Q: The target is a DUF1292 domain-containing protein from Clostridium: MNHSEFITVYNDAGKKVELELIDVVKLGSDEYVIAGPKDSNEAYAYKAVKRSASEVEYMSIGAGAEFNRVLEKFNSQDH

The starting binder is a nanobody, numbered sequentially along its chain: QVQLQESGGGLVQPGGSLRLSCAASGTIFALNNMGWYRQAPGKERELVASILSNGLTVYAESVEGRFTISRDNVKNTLYLQMNSLKPEDTAMYYCRDLTRGSWGQGTQVTVSS

Here is the predicted structure of the unmutated complex.
Amino acid sequence: MNHSEFITVYNDAGKKVELELIDVVKLGSDEYVIAGPKDSNEAYAYKAVKRSASEVEYMSIGAGAEFNRVLEKFNSQDH
Amino acid sequence: QVQLQESGGGLVQPGGSLRLSCAASGTIFALNNMGWYRQAPGKERELVASILSNGLTVYAESVEGRFTISRDNVKNTLYLQMNSLKPEDTAMYYCRDLTRGSWGQGTQVTVSS
Repeated sequence: MNHSEFITVYNDAGKKVELELIDVVKLGSDEYVIAGPKDSNEAYAYKAVKRSASEVEYMSIGAGAEFNRVLEKFNSQDH
Repeated sequence: QVQLQESGGGLVQPGGSLRLSCAASGTIFALNNMGWYRQAPGKERELVASILSNGLTVYAESVEGRFTISRDNVKNTLYLQMNSLKPEDTAMYYCRDLTRGSWGQGTQVTVSS
């Protein structure tokens, strides 16, 4: 993974947005990404959703327990 | 032992603003990742924003563009600026030291419709 990589995500309104990839978070068999706008200190979390053998989409996970788990894991990776 | 004390909650109309503060002691605040959580009645506590010691901020999408987390490492204080408040933002808001796992006592935010 390189620090300049950009990904397309689907936000909570279902719109495609291009964001800079910051980090990857794995929770069991699920994979998430931390990504945000270029040149911004703001970021958000998205879930990798496998659509086919070769296609992965990055989807909003909203707020709640799943988001909490992702962010708490992300914090532990910064130790 | 880490001690966290929130303040700044209150009653506000939809569309209003509030600024929450969290005073931290008993820790090296500048080294810690910090976060704001909220809990509405009958719901699980949920993270709304976090800020790493290096300044990276991560937000729940439900508060995107409306809430801003920040920190003052000189005053050992964490902030949450809440704009464009909605009734669904009504909750008890908690400061958390994510590095140590410590929680504050909470401050109530009520947005009446």

What is the site like?

A: It spans a helical part of the target, with hydrophobic F67, L71 and F74 beside polar N68, E72 and N75, strand residues including I22, A43 and Y44, and loop residues such as D12, N41, Q77 and H79. All structures and binding effects here are computed and would need confirming by experiment.

Q: How would N to T at binder position 33, in CDR1, change the interaction?

A: It likely wouldn't, so N33 stays. Neither version has a reliable modelled placement on the target, leaving no contacts to compare.

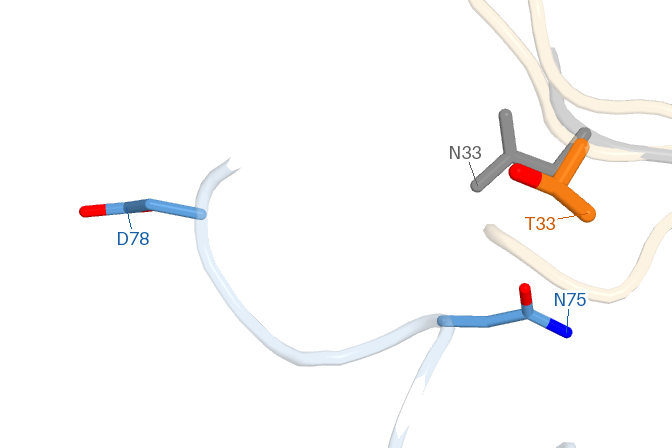
N to T at position 33, with the old side chain gray, the new one orange, and target N75 and D78 blue. Each close-up shows one of several predicted models, with close polar atoms joined by dashes; some don't hold up in repeat predictions, and the text doesn't count them.

Q: What's L to R at position 98, in CDR3, likely to do to binding?

A: Likely diminish it. Trading a hydrophobic side chain for a positive one leaves the placement uncertain, so contacts can't explain the drop.

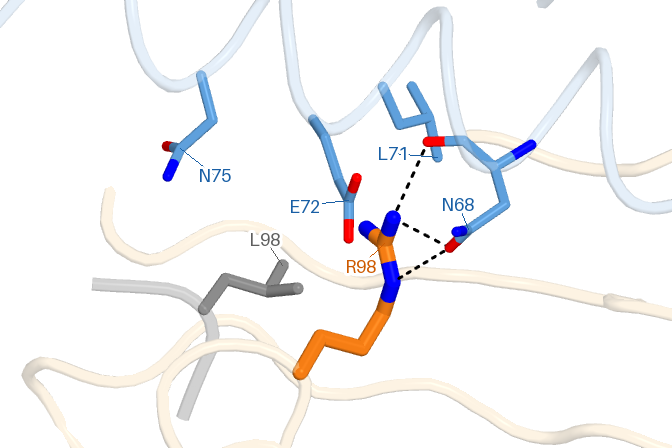
L to R at position 98, with target N68, L71, E72 and N75.

Q: Is binding better after L to T at position 98?

A: No, it's predicted to be worse. Small, polar threonine also yields no clear binding mode, and the starting sequence remains the working design.

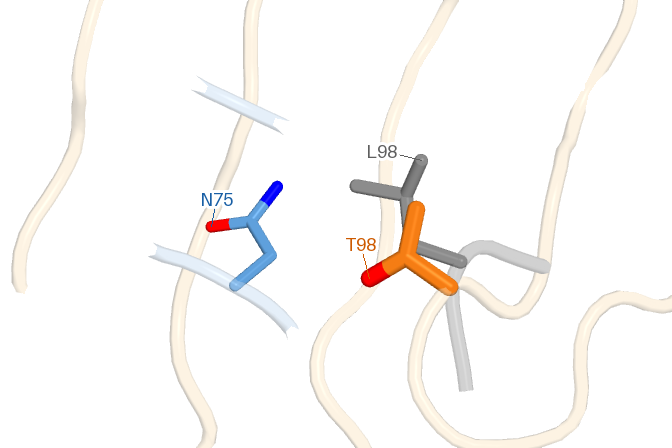
L to T at position 98, with target N75.

Q: Is L to Y at position 98 a gain-of-affinity change?

A: Yes, predicted affinity improves greatly, and this becomes the working design. The binder now takes a defined position, with Y98 lying against target E72 and N75 and hydrogen bonding to N75. A broad ring plausibly covers this helix surface better than leucine can.

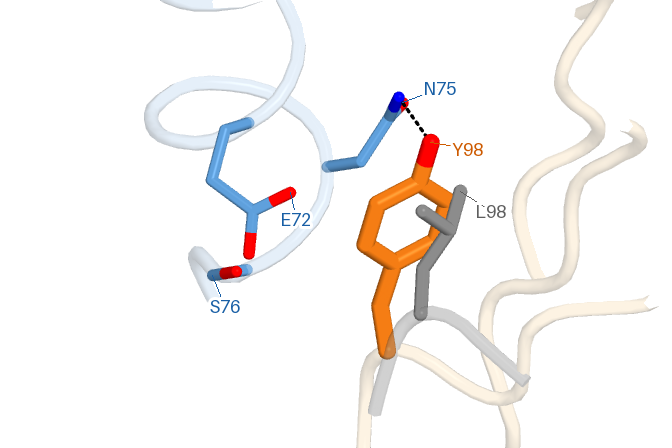
L to Y at position 98, with target E72, N75 and S76.

Q: Would ordering Y to Q at position 98 give me a better binder than I have now?

A: No, a far worse one is expected. The ring that rests on target E72 and N75 is gone, and so is the defined placement. Glutamine can hydrogen bond, so that ability alone seems insufficient.

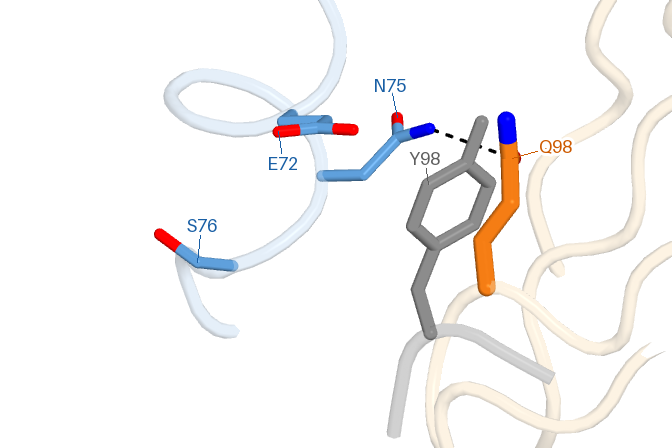
Y to Q at position 98, with target E72, N75 and S76.

Q: How would N to L at position 33, L to Y at 52 and L to K at 56 together affect the interaction?

A: They would sharply weaken it, by prediction. In the working design, N33 hydrogen bonds to the target backbone at N75 and Q77. In CDR2, L52 sits against target F74, N75 and H79, and L56 against I22 and F74. The variant has no dependable fit, and no single change can be blamed.

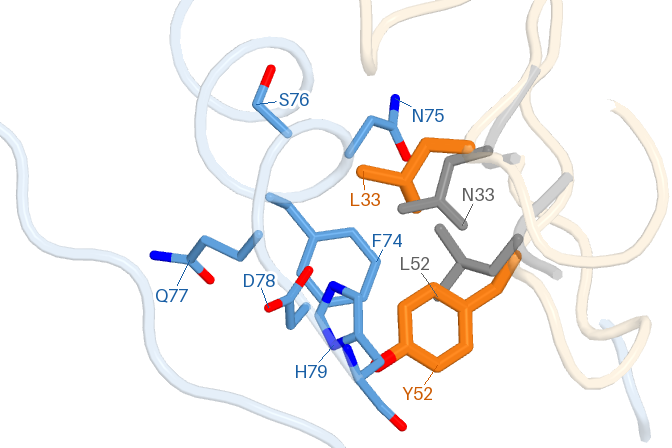
L to Y at position 52 and N to L at 33, overlaid on the earlier design's pose, with target F74, N75, Q77 and H79.

Q: What's N to S at position 33 likely to do?

A: Likely diminish binding. Serine only grazes target N75, probably being too short for asparagine's bonds to the backbone. Binder E61 gains a hydrogen bond to the backbone of target D12, which apparently doesn't compensate.

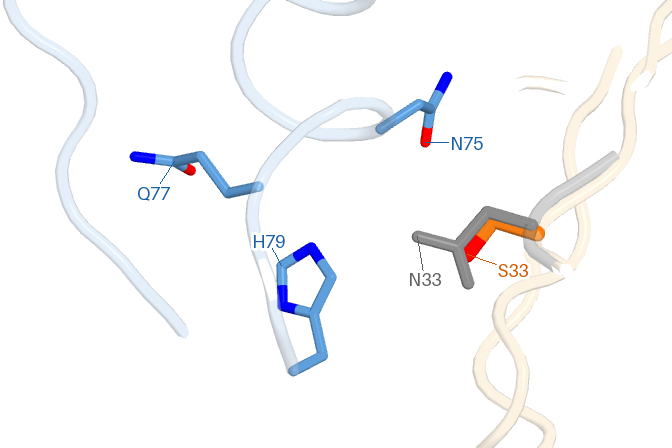
N to S at position 33, with target N75, Q77 and H79.

Q: Is binding better after S to R at position 50, in CDR2?

A: No, it's computed to be much worse. S50 hydrogen bonds to target N75, whereas the arginine variant finds no settled position. There may be no room for a long, charged side chain.

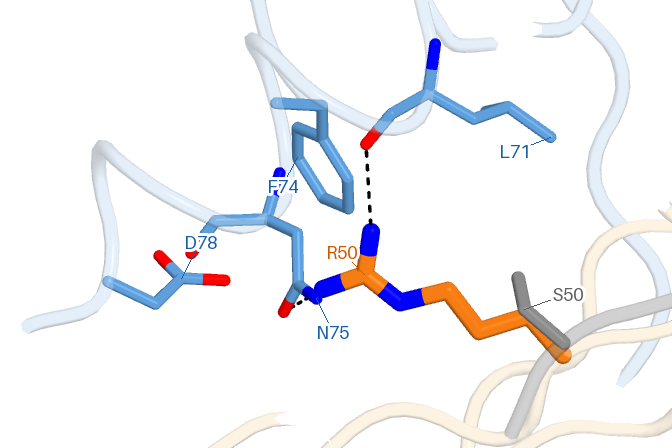
S to R at position 50, with target L71, F74 and N75.

Q: Does V to E at position 58, in CDR2, gain affinity?

A: No, predicted affinity falls steeply. V58 nestles against target A43, Y44, L71 and F74, and with glutamate the placement becomes uncertain. Burying a charge in that largely hydrophobic patch is probably costly.

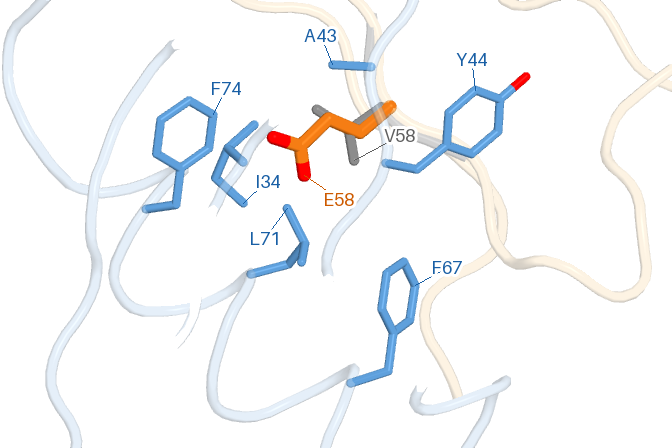
V to E at position 58, overlaid on the earlier design's pose, with target A43, Y44, L71 and F74.

Q: Would ordering Y to N at position 98 get me a better binder?

A: No, a much worse one is predicted. No clear fit replaces the ring's packing against target E72 and N75. As with glutamine, an amide seems a poor substitute for an aromatic face.

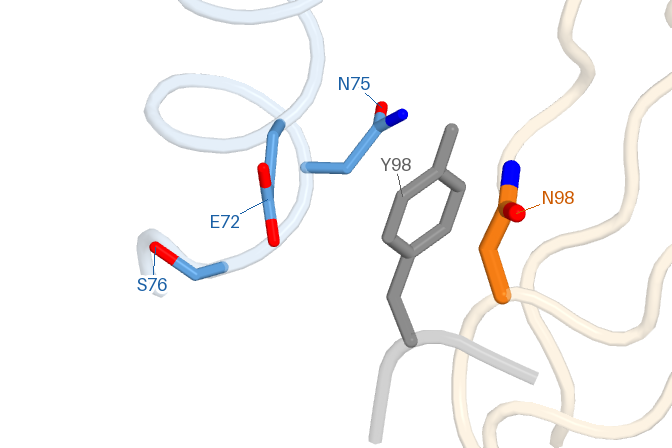
Y to N at position 98, with target E72, N75 and S76.

Q: How would a step combining L to Y at position 52, N to Y at 54 and G to M at 55 change the interaction?

A: It's expected to weaken it greatly. L52 leans on target F74, N75 and H79, while N54 just brushes target H79 and G55 target N41. The variant can't be placed reliably. Added bulk may crowd the loop, but the changes aren't separated.

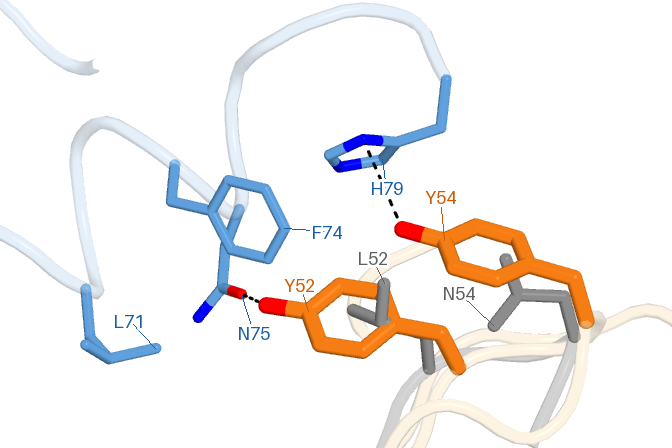
L to Y at position 52 and N to Y at 54, with target F74, N75 and H79.

Q: What's S to G at position 50 likely to do to binding?

A: Likely diminish it severely. Glycine lacks the hydroxyl that can bond to target N75, and the defined placement disappears. Alongside arginine, this suggests a need for something both small and polar.

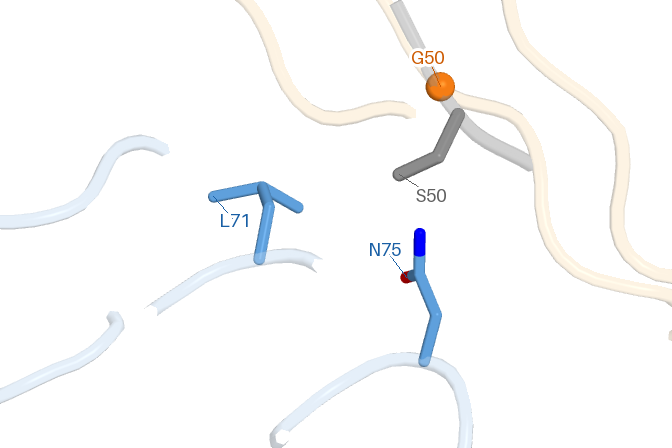
S to G at position 50, with target L71 and N75.

Q: Is binding better after N to D at position 33, or not?

A: Not better: the prediction is far worse, with no trustworthy placement. Aspartate has asparagine's shape but is charged and can't donate hydrogen bonds, so it probably suits the backbone carbonyls of target N75 and Q77 poorly.

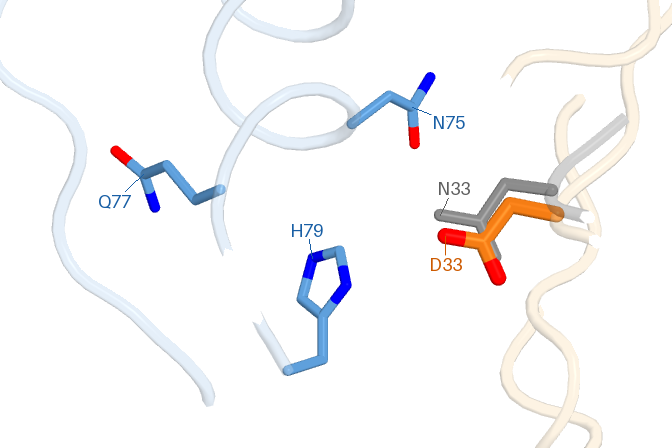
N to D at position 33, with target N75, Q77 and H79.

Q: Is there an affinity gain from N to H at position 33, L to Q at 52 and N to L at 54 together?

A: No, modelled affinity drops a long way, and the binding mode is unresolved. Losing N33's bonds to the target backbone or L52's packing around target F74 could matter more than N54's light touch on target H79, but this step can't tell.

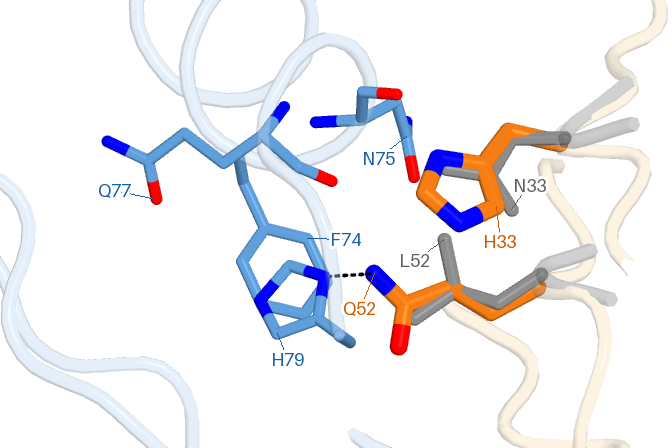
L to Q at position 52 and N to H at 33, with target F74, N75, Q77 and H79.

Q: Would ordering T to Q at position 57, in CDR2, give me a better binder?

A: Yes, a far better one is predicted, and it becomes the working design. Both residues pair backbone to backbone with target N41 and A43, though glutamine drops threonine's additional bond to the N41 backbone. Elsewhere, binder E61 gains a hydrogen bond to the backbone of target D12, and binder E64 is no longer near D12's like charge. Eased repulsion may help, but position 57's own contacts don't explain the gain.

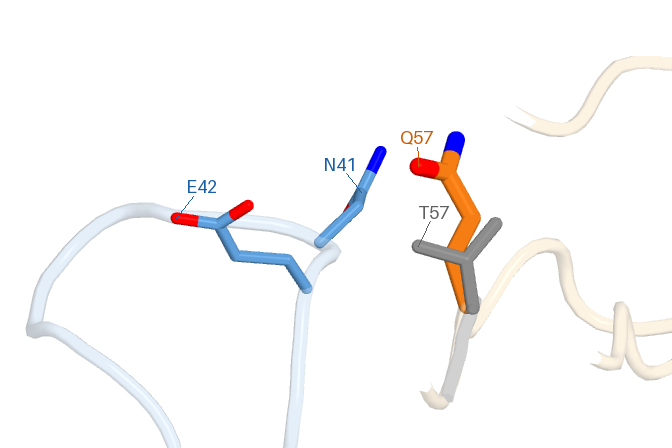
T to Q at position 57, with target N41 and E42.

Q: How would Q to T at position 57, V to M at 58 and R to N at 96 alter the interaction?

A: They would weaken it drastically in the prediction, leaving no clear placement. The step undoes the previous change, enlarges V58 where it meets target A43, L71 and F74, and removes R96's salt bridge to target E72. Any of these could contribute.

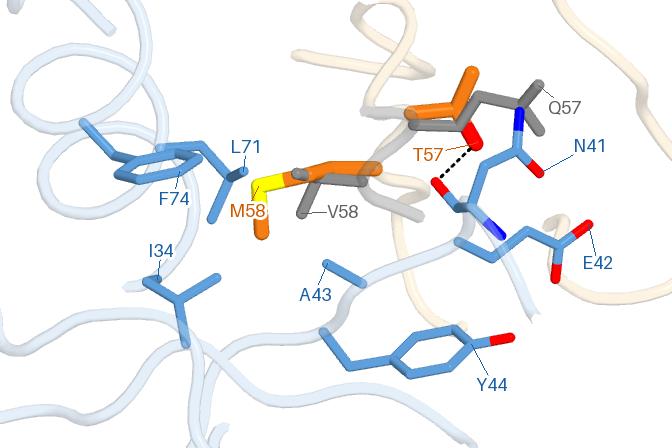
V to M at position 58 and Q to T at 57, with target N41, A43, L71 and F74.

Q: What are I to G at position 28, A to S at 30 and Y to F at 98 likely to do to binding?

A: Likely enhance it, and all three join the working design. Positions 28 and 30, in CDR1, make no steady target contact before or after. F98 still rests on target E72 and N75 without tyrosine's hydrogen bond, suggesting the hydroxyl is dispensable. Binder Y37 gains packing against target E72, and V58 against target Y44, while N33 loses its bond to the target's Q77 backbone. The credit can't be assigned to one change.

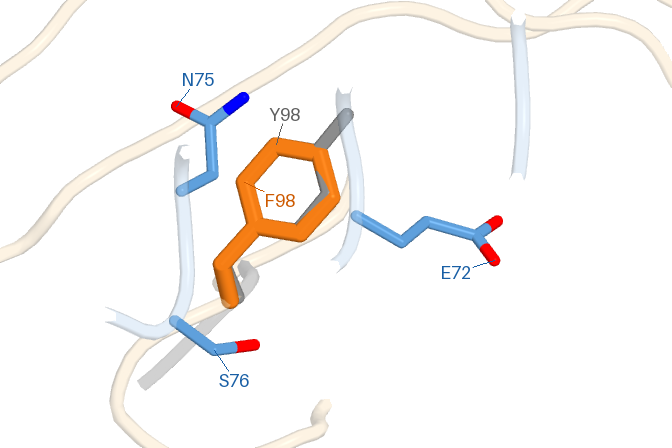
Y to F at position 98, with target E72, N75 and S76.

Q: Which design comes out best overall?

A: The one carrying G28, S30, Q57 and F98, predicted to bind far better than the start, with a confidently modelled interface: QVQLQESGGGLVQPGGSLRLSCAASGTGFSLNNMGWYRQAPGKERELVASILSNGLQVYAESVEGRFTISRDNVKNTLYLQMNSLKPEDTAMYYCRDFTRGSWGQGTQVTVSS

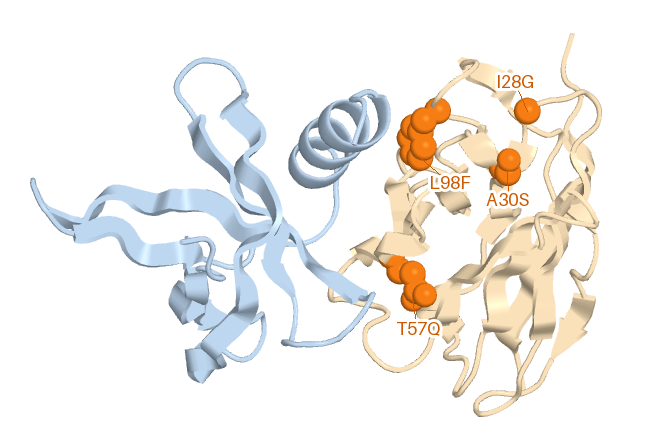
The final complex, with the target pale blue, the binder pale orange, and side chains that differ from the start as orange spheres.

Q: So what does this target want from a binder?

A: Around target N75, the predictions favor an aromatic ring at binder position 98, a small hydrogen-bonding serine at 50 and an asparagine at 33 that reaches the backbone. They favor hydrophobic L52, L56 and V58 around target F74, and glutamine at 57, whose backbone joins that of binder Y59 in pairing with target A43. Binder R96 and Y37 engage target E72, and framework L47 and A60 cover target F67, though none of these is tested alone.

The predictions disfavor non-aromatic residues at 98, arginine or glycine at 50, serine or aspartate at 33, and negative charge at 58. Every combination replacing L52 also fares badly, so keeping that leucine looks safest.